Interviewer: The target is an ASCH domain-containing protein from Cytophagaceae.

Target sequence: MTLGFRTKWGKPPRPTEFEEKILDGRKKHTLREDPKDRWKAGNSIQFVVGNRTKDRRQFATGECTATQSVYLYTEIDSGRIGIQVNGRTLNRQAIELFVLNDGFDSLVEFDNWFRPLIENAPGKLLIRKLIHWTNLRY

Starting nanobody, numbered sequentially along the chain: DVQLQASGGGSVQAGGSLRLSCVASQNISDFFLTGWYRQVPGSQRERVALIVNTIIAYAGSVEGRFTISRDNAKNSIYLQMNNLKPEDSAVYYCRAVNSNDYWGQGTQVTVSS

Modelled complex:
């Protein structure tokens, strides 16, 4: 199964460095839509940059080691991003680690990426599959 | 405290094959990243082939010609190099990473036309 990764993002666009972070072990997972529940442990992964462009390049192969269900939302009182993994609410320290493990440099970068998606989601609740390729678990 | 000993380098003609070996002094299953890098004098070390957790990655210039593998029973990491080109001439270093970052001493590969 293919996982495509953006190489640039933001305003102005900046390098994501996701390929580098995957290959040096910093990026341990990704959040994807999976409404048909297709991602399972044991699925092969083709790691790709430039997906849907003429510059498409596979840079690695791997294996899905696990999946976890993730809810992303905004906290009512603080307005900060909240994360539940398999029904467990992450505390602020765990959220900071989750953000780094997902390949973002900071919670600010993660917030900028996901907040528009949360706000446009039904009920302002973003539902994603966390696709792992390491032994990390939440 | 972990030692990596690289071997298997040598001189071959273009189109030839070599198999590099790297033996670790400890159990290689403890390392989440193992791989091979190469360096030509005056340049930075470049990644050649990696195993990172379940991930296998190759440099574009070697994909389809080189194969990385591990043998946990022998605490060894291998690089099978086929269809060698003069551009592959370099010192090849193995690497292993856990909480620490370890490098082998290097093995010279020389490919003549």
């Amino acid at each position: 199964m293919t996982l495509g990764f953006r190489t640039k993002w933001g305003k102005p666009p900046r390098p994501t460095e996701f390929e580098e972070k995957i290959l040096d072990g910093r990026k341990k997972h990704t959040l994807r839509e999976d409404p048909k529940d297709r991602w399972k442990a044991g699925n092969s992964i083709q790691f790709v940059v430039g997906n849907r462009t003429k510059d498409r390049r596979q840079f690695a192969t791997g294996e899905c080691t696990a999946t976890q269900s993730v809810y992303l939302y905004t906290e009512i009182d603080s307005g900060r991003i909240g994360i539940q993994v398999n029904g467990r609410t992450l505390n602020r320290q765990a959220i900071e680690l989750f953000v780094l493990n997902d390949g973002f440099d900071s919670l600010v970068e993660f917030d900028n990426w996901f907040r528009p998606l949360i706000e446009n989601a039904p009920g302002k609740l973003l539902i994603r599959k966390l696709i792992h390729w390491t032994n990390l678990r939440y | 405290d972990v030692q990596l000993q690289a071997s298997g380098g040598g001189s071959v003609q273009a189109g030839g094959s070599l198999r590099l070996s790297c033996v670790a002094s400890q159990n290689i299953s403890d390392f989440f990243l193992t791989g091979w890098y190469r360096q030509v004098p005056g340049s930075q070390r470049e990644r050649v082939a990696l195993i990172v957790n379940t991930i296998i990655a190759y440099a574009g210039s070697v994909e389809g010609r080189f194969t990385i593998s591990r043998d946990n029973a022998k605490n060894s990491i291998y690089l099978q190099m086929n269809n060698l080109k003069p551009e592959d001439s370099a010192v090849y270093y193995c690497r292993a990473v856990n909480s620490n970052d370890y490098w082998g001493q290097g093995t010279q590969v020389t490919v003549s036309s």

Designer: All structures and binding changes here are computed predictions, with no measurement to confirm them.

Interviewer: Which way does binding move with V52F, in the nanobody's CDR2?

Designer: Sharply downward in the prediction. V52 lightly touches the target's I22, L23 and G25, whereas the F52 design has no reliable bound arrangement. The aromatic ring may be too bulky for that spot. The starting sequence remains our template, the best design so far.

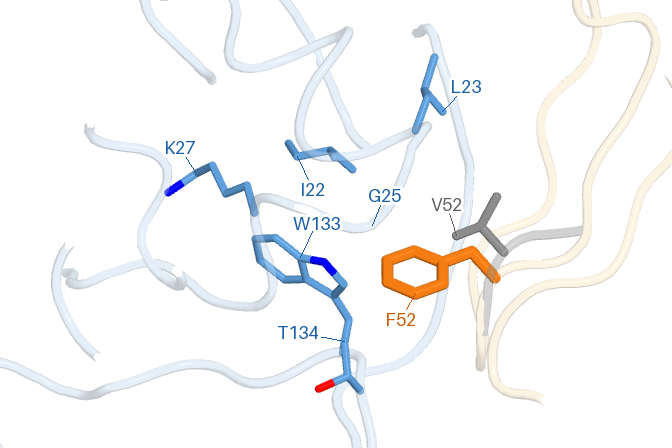
V52F near target I22, L23, G25, K27, W133 and T134, with the old side chain gray, the new one orange and target residues blue. Here and below, any dashes link polar atoms that lie close in one sampled model; the text goes by what most predictions agree on, which may be fewer bonds.

Interviewer: Would you keep or drop L50D, also in CDR2?

Designer: Drop it; predicted binding suffers badly. L50 only grazes the target's L23, yet with aspartate the model cannot place the nanobody with confidence. A charge may be costly beside that hydrophobic residue, or the leucine may support the nanobody's own structure.

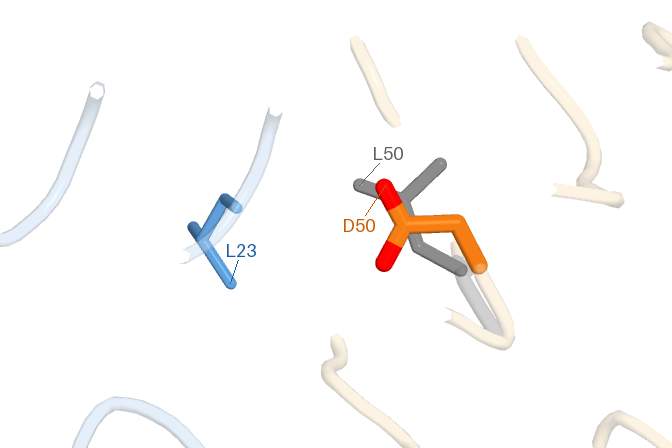
L50D overlaid on the template's pose, beside target L23.

Interviewer: How does predicted affinity respond to F32Y in CDR1?

Designer: It holds about steady. Either ring just brushes the target's D24 and G25, so the added hydroxyl seems to contribute little. The nanobody's neighboring L33 now rests against D24, without evident benefit. We stay with F32.

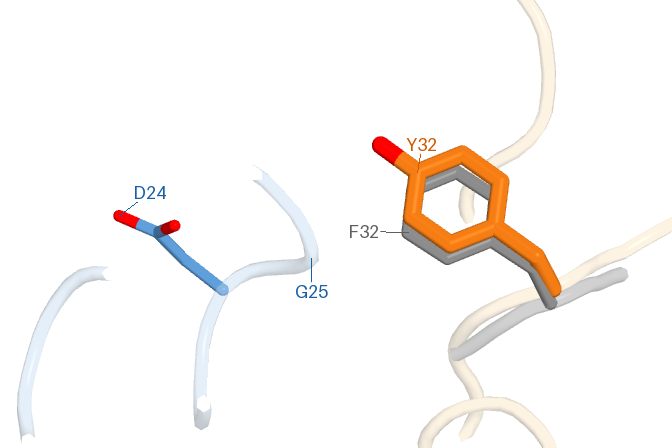
F32Y beside target D24 and G25.

Interviewer: Does L33Y, next along CDR1, gain or lose affinity?

Designer: Neither, to any clear degree, in the prediction. L33 skims the target's L23 and D24, while tyrosine skims only L23. Elsewhere, the nanobody's I55 picks up contact with target I22. Position 33 appears peripheral enough to accept a larger residue without profiting from it, and the template is unchanged.

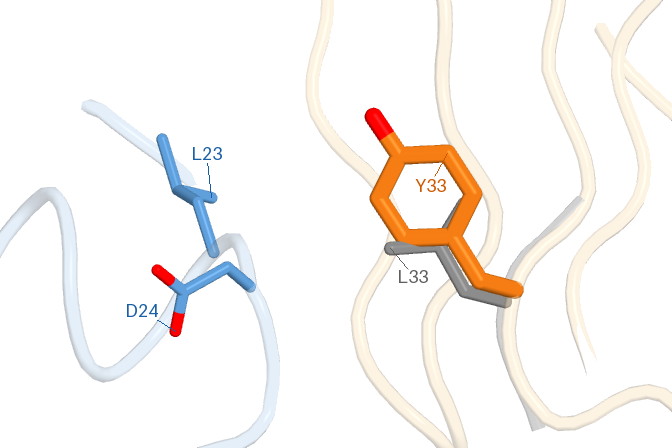
L33Y beside target L23 and D24.

Interviewer: Does I55V, in CDR2, bind less well than the template?

Designer: No, it is predicted to bind better. I55 lies against the target's F47 and W133; valine keeps both and also meets I22. Being one carbon smaller but still branched and nonpolar, it may settle more comfortably into this hydrophobic patch. The I22 contact may not be the whole story, since it also appears with L33Y for no gain. This design becomes the template.

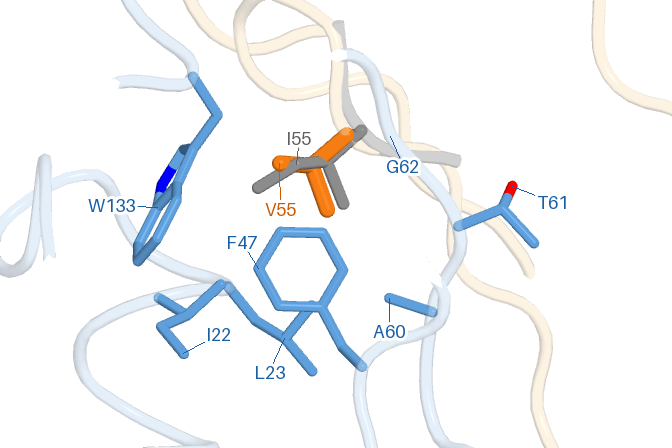
I55V among target I22, L23, F47, A60, T61, G62 and W133.

Interviewer: In which direction does A57I, further along CDR2, take binding?

Designer: Steeply down, according to the model. In this template A57 nestles against the target's L23 and A60, but isoleucine leaves no trustworthy complex. Both side chains are nonpolar, so size is the likelier problem: a methyl group fits where a branched chain may not. We keep A57.

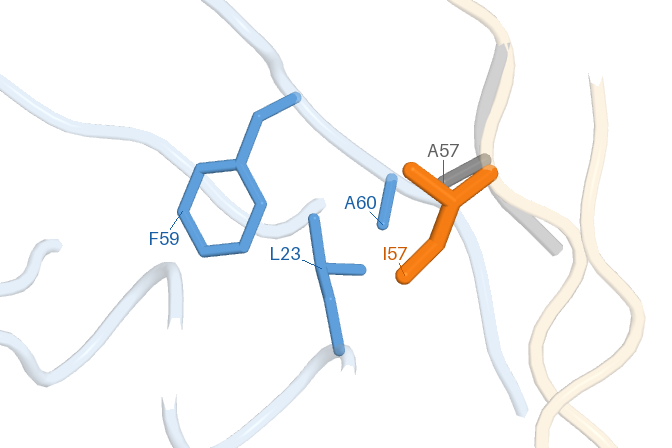
A57I overlaid on the template's pose, near target L23, F59 and A60.

Interviewer: Is V52T one to keep or to drop?

Designer: Drop it; modelled binding is far weaker. V52 now sits against the target's L23, and with threonine no dependable binding mode emerges. Threonine has nearly valine's shape but trades a methyl for a hydroxyl, which may lack a partner here. Together with V52F, this suggests the position needs to be both compact and nonpolar.

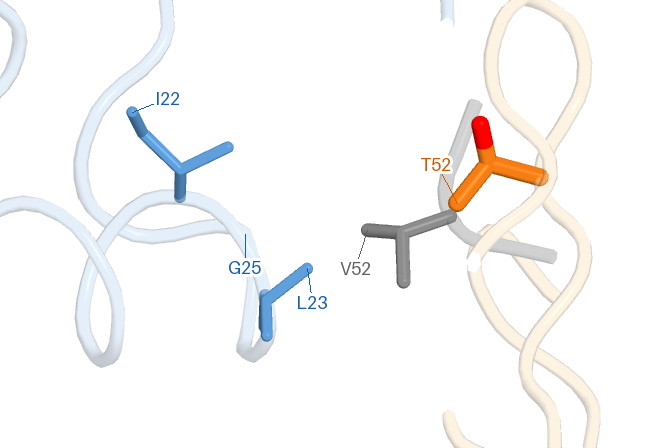
V52T overlaid on the template's pose, near target I22, L23 and G25.

Interviewer: What happens to predicted affinity with N53Y in CDR2?

Designer: It rises substantially. N53 leans on the target's T134, and tyrosine preserves that contact while extending to K28. An aromatic ring offers a broad face for the hydrocarbon part of a lysine side chain, which plausibly explains the gain. The template now carries both I55V and N53Y.

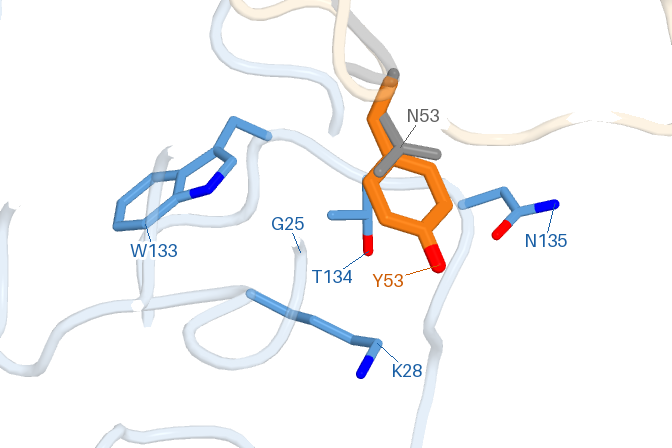
N53Y near target G25, K28, W133, T134 and N135.

Interviewer: Is affinity gained or lost with T54D, the next CDR2 position?

Designer: A great deal is lost in the prediction. T54 forms hydrogen bonds to the backbone of the target's E63 and W133 and also presses against E63. With aspartate, the model finds no convincing placement. Repulsion between the new carboxylate and E63 is a reasonable guess, so T54 stays.

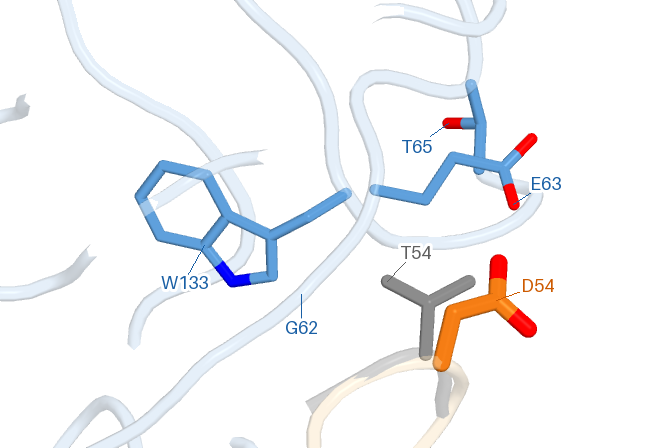
T54D overlaid on the template's pose, near target G62, E63, T65 and W133.

Interviewer: Does I56K, in CDR2, bind less well than the template?

Designer: No, about as well, by the prediction. The backbone of I56 hydrogen-bonds to the backbone of the target's T61, and lysine does the same. That bond uses no side-chain atoms, which probably explains why such different chemistry is tolerated. With no gain, we retain I56.

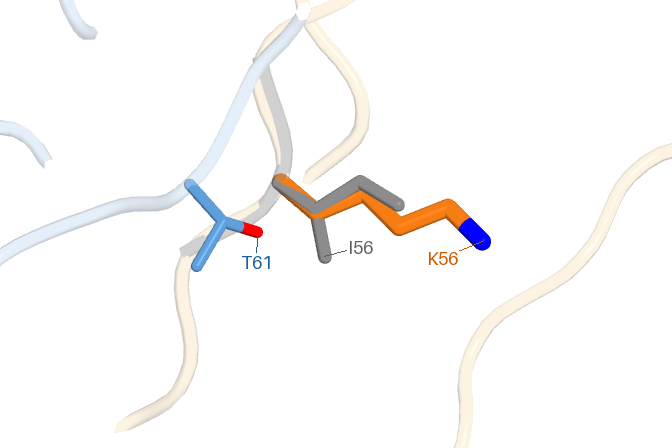
I56K beside target T61.

Interviewer: Which way does binding go with V55I, restoring the original residue?

Designer: Downward; predicted binding deteriorates. Isoleucine still meets the target's F47 and W133 but gives up I22, and the nanobody's Y53 loses its contact with target K28. The extra carbon may shift how the loop seats, affecting its neighbors too. Valine is thus favored with either asparagine or tyrosine at 53, and it stays.

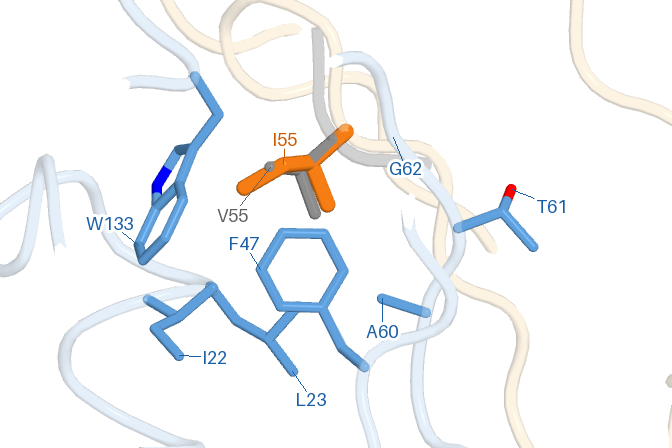
V55I among target I22, L23, F47, A60, T61, G62 and W133.

Interviewer: Would you keep or drop T54H?

Designer: Either way; predicted binding hardly shifts. Histidine links to the target's E63 and W133 through backbone-to-backbone hydrogen bonds, and it lies against T65 and W133 where threonine lies against E63. There is evidently room for a ring, which suggests that aspartate's trouble is its charge more than its size. The template retains T54.

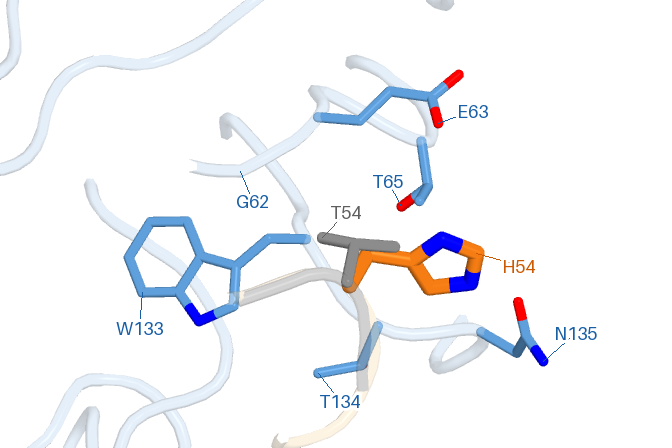
T54H near target G62, E63, T65, W133, T134 and N135.

Interviewer: Describe the change in predicted affinity from Y53D.

Designer: It falls. Aspartate holds on to the target's T134 but loses tyrosine's contact with K28. One might expect an acid to pair with that lysine, yet no salt bridge appears. Like the original asparagine, it is probably too short, so reach and surface seem to matter more here than opposite charge. Y53 stays.

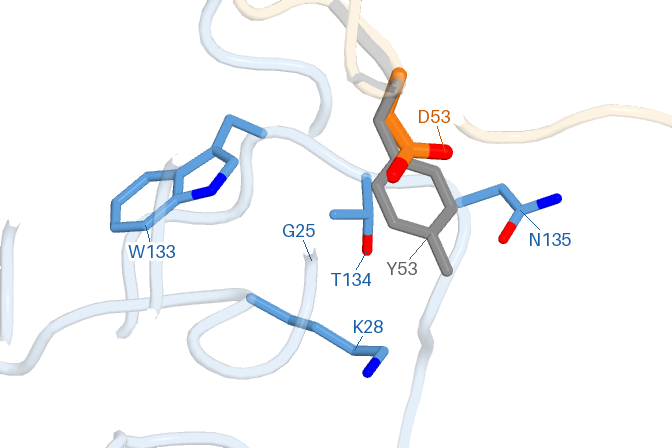
Y53D near target G25, K28, W133, T134 and N135.

Interviewer: Does I56Y gain or lose affinity against the template?

Designer: The model shows no real gain or loss. Tyrosine maintains the main-chain hydrogen bond with the target's T61 and adds no new contact. Aliphatic, charged and aromatic residues all fare alike here, so the backbone appears to do the work. We leave I56 in place.

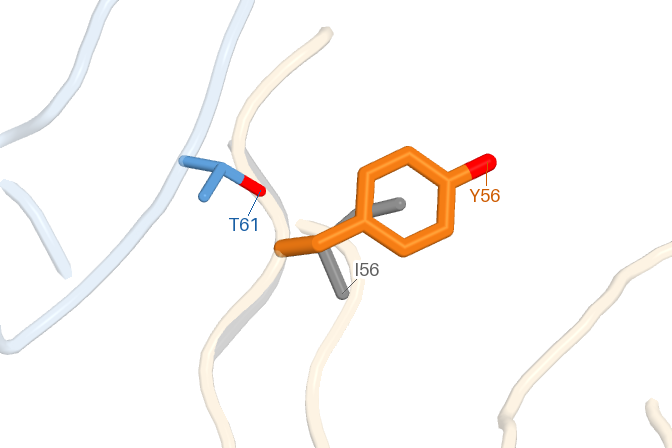
I56Y beside target T61.

Interviewer: Does V55E bind less well than the template?

Designer: Yes, far less well in the prediction. V55 is tucked against the target's I22, F47 and W133, and glutamate yields no credible complex. Burying a longer, charged side chain among those hydrophobic residues would strip away its water with little in return. We keep valine.

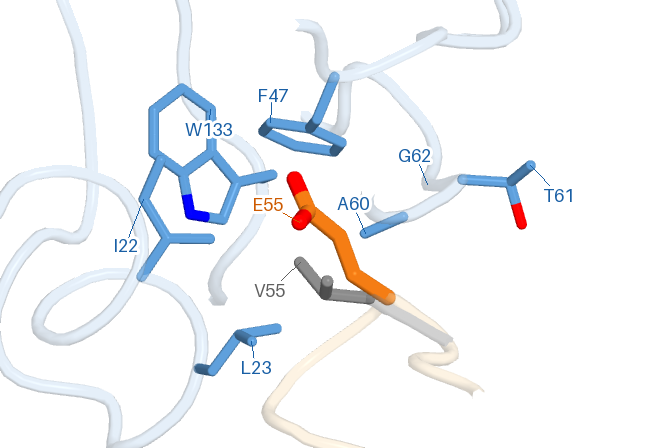
V55E overlaid on the template's pose, among target I22, L23, F47, A60, T61, G62 and W133.

Interviewer: Which way does F32Y move binding on the current template?

Designer: Predicted binding is essentially unchanged. Tyrosine again makes only glancing contact with the target's D24 and G25, just as phenylalanine does. The CDR2 substitutions do not seem to give its hydroxyl anything useful to do, so F32 remains.

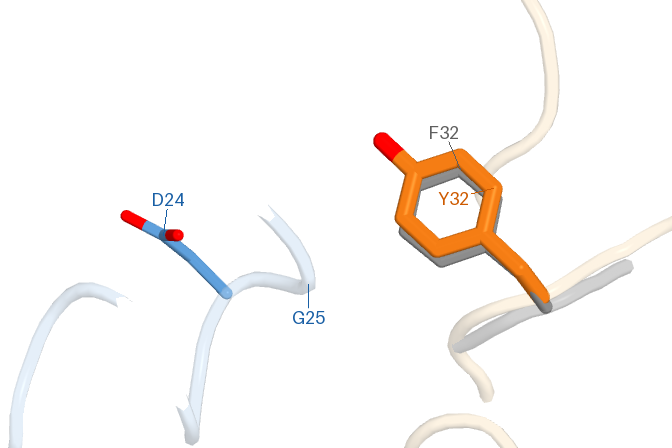
F32Y on the current template, beside target D24 and G25.

Interviewer: Keep or drop A57Q?

Designer: Drop it; predicted binding suffers heavily. A57 rests on the target's A60, and with glutamine the nanobody's placement becomes uncertain. Polar glutamine and nonpolar isoleucine both fare badly, which points to lack of space as the shared cause.

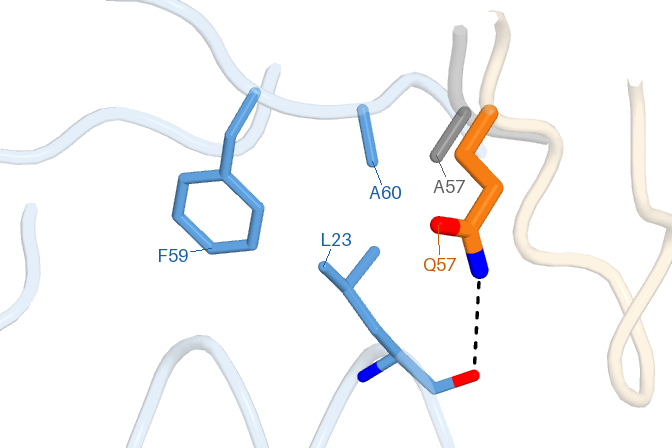
A57Q near target L23, F59 and A60.

Interviewer: Which design comes out best overall?

Designer: The one carrying N53Y and I55V. It is predicted to bind far better than the starting nanobody, with a confidently modelled interface.

Its sequence is: DVQLQASGGGSVQAGGSLRLSCVASQNISDFFLTGWYRQVPGSQRERVALIVYTVIAYAGSVEGRFTISRDNAKNSIYLQMNNLKPEDSAVYYCRAVNSNDYWGQGTQVTVSS

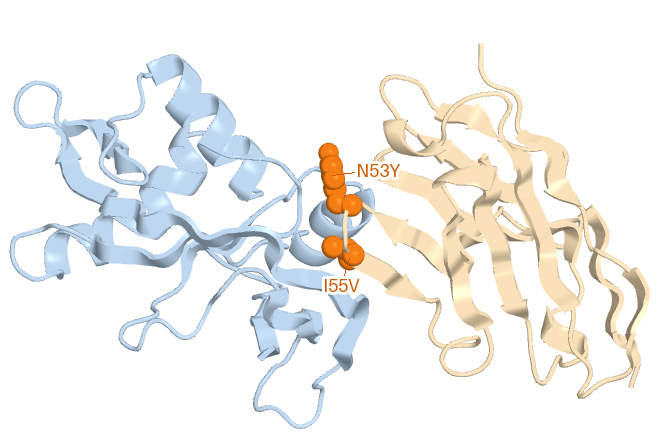
The whole final complex, with the target pale blue, the nanobody pale orange and the side chains at 53 and 55 as orange spheres.

Interviewer: What does this target want from a binder?

Designer: The predictions favor an interface carried by CDR2 positions 52 to 57, combining backbone hydrogen bonds with closely fitted side chains. They favor compact, nonpolar valines at 52, against target L23, and at 55, against target I22, F47 and W133. Position 53 does best with a tyrosine that spans target K28 and T134, and 57 with a small alanine against target A60.

Position 54 accepts threonine or histidine, both bonding to the backbone of target E63 and W133. Position 56 tolerates varied side chains while its backbone pairs with target T61. Tyrosine at CDR1 position 32 or 33 makes little difference.

The predictions argue against acidic residues at 50, 53, 54 and 55, added bulk at 52, 55 and 57, and a hydroxyl at 52.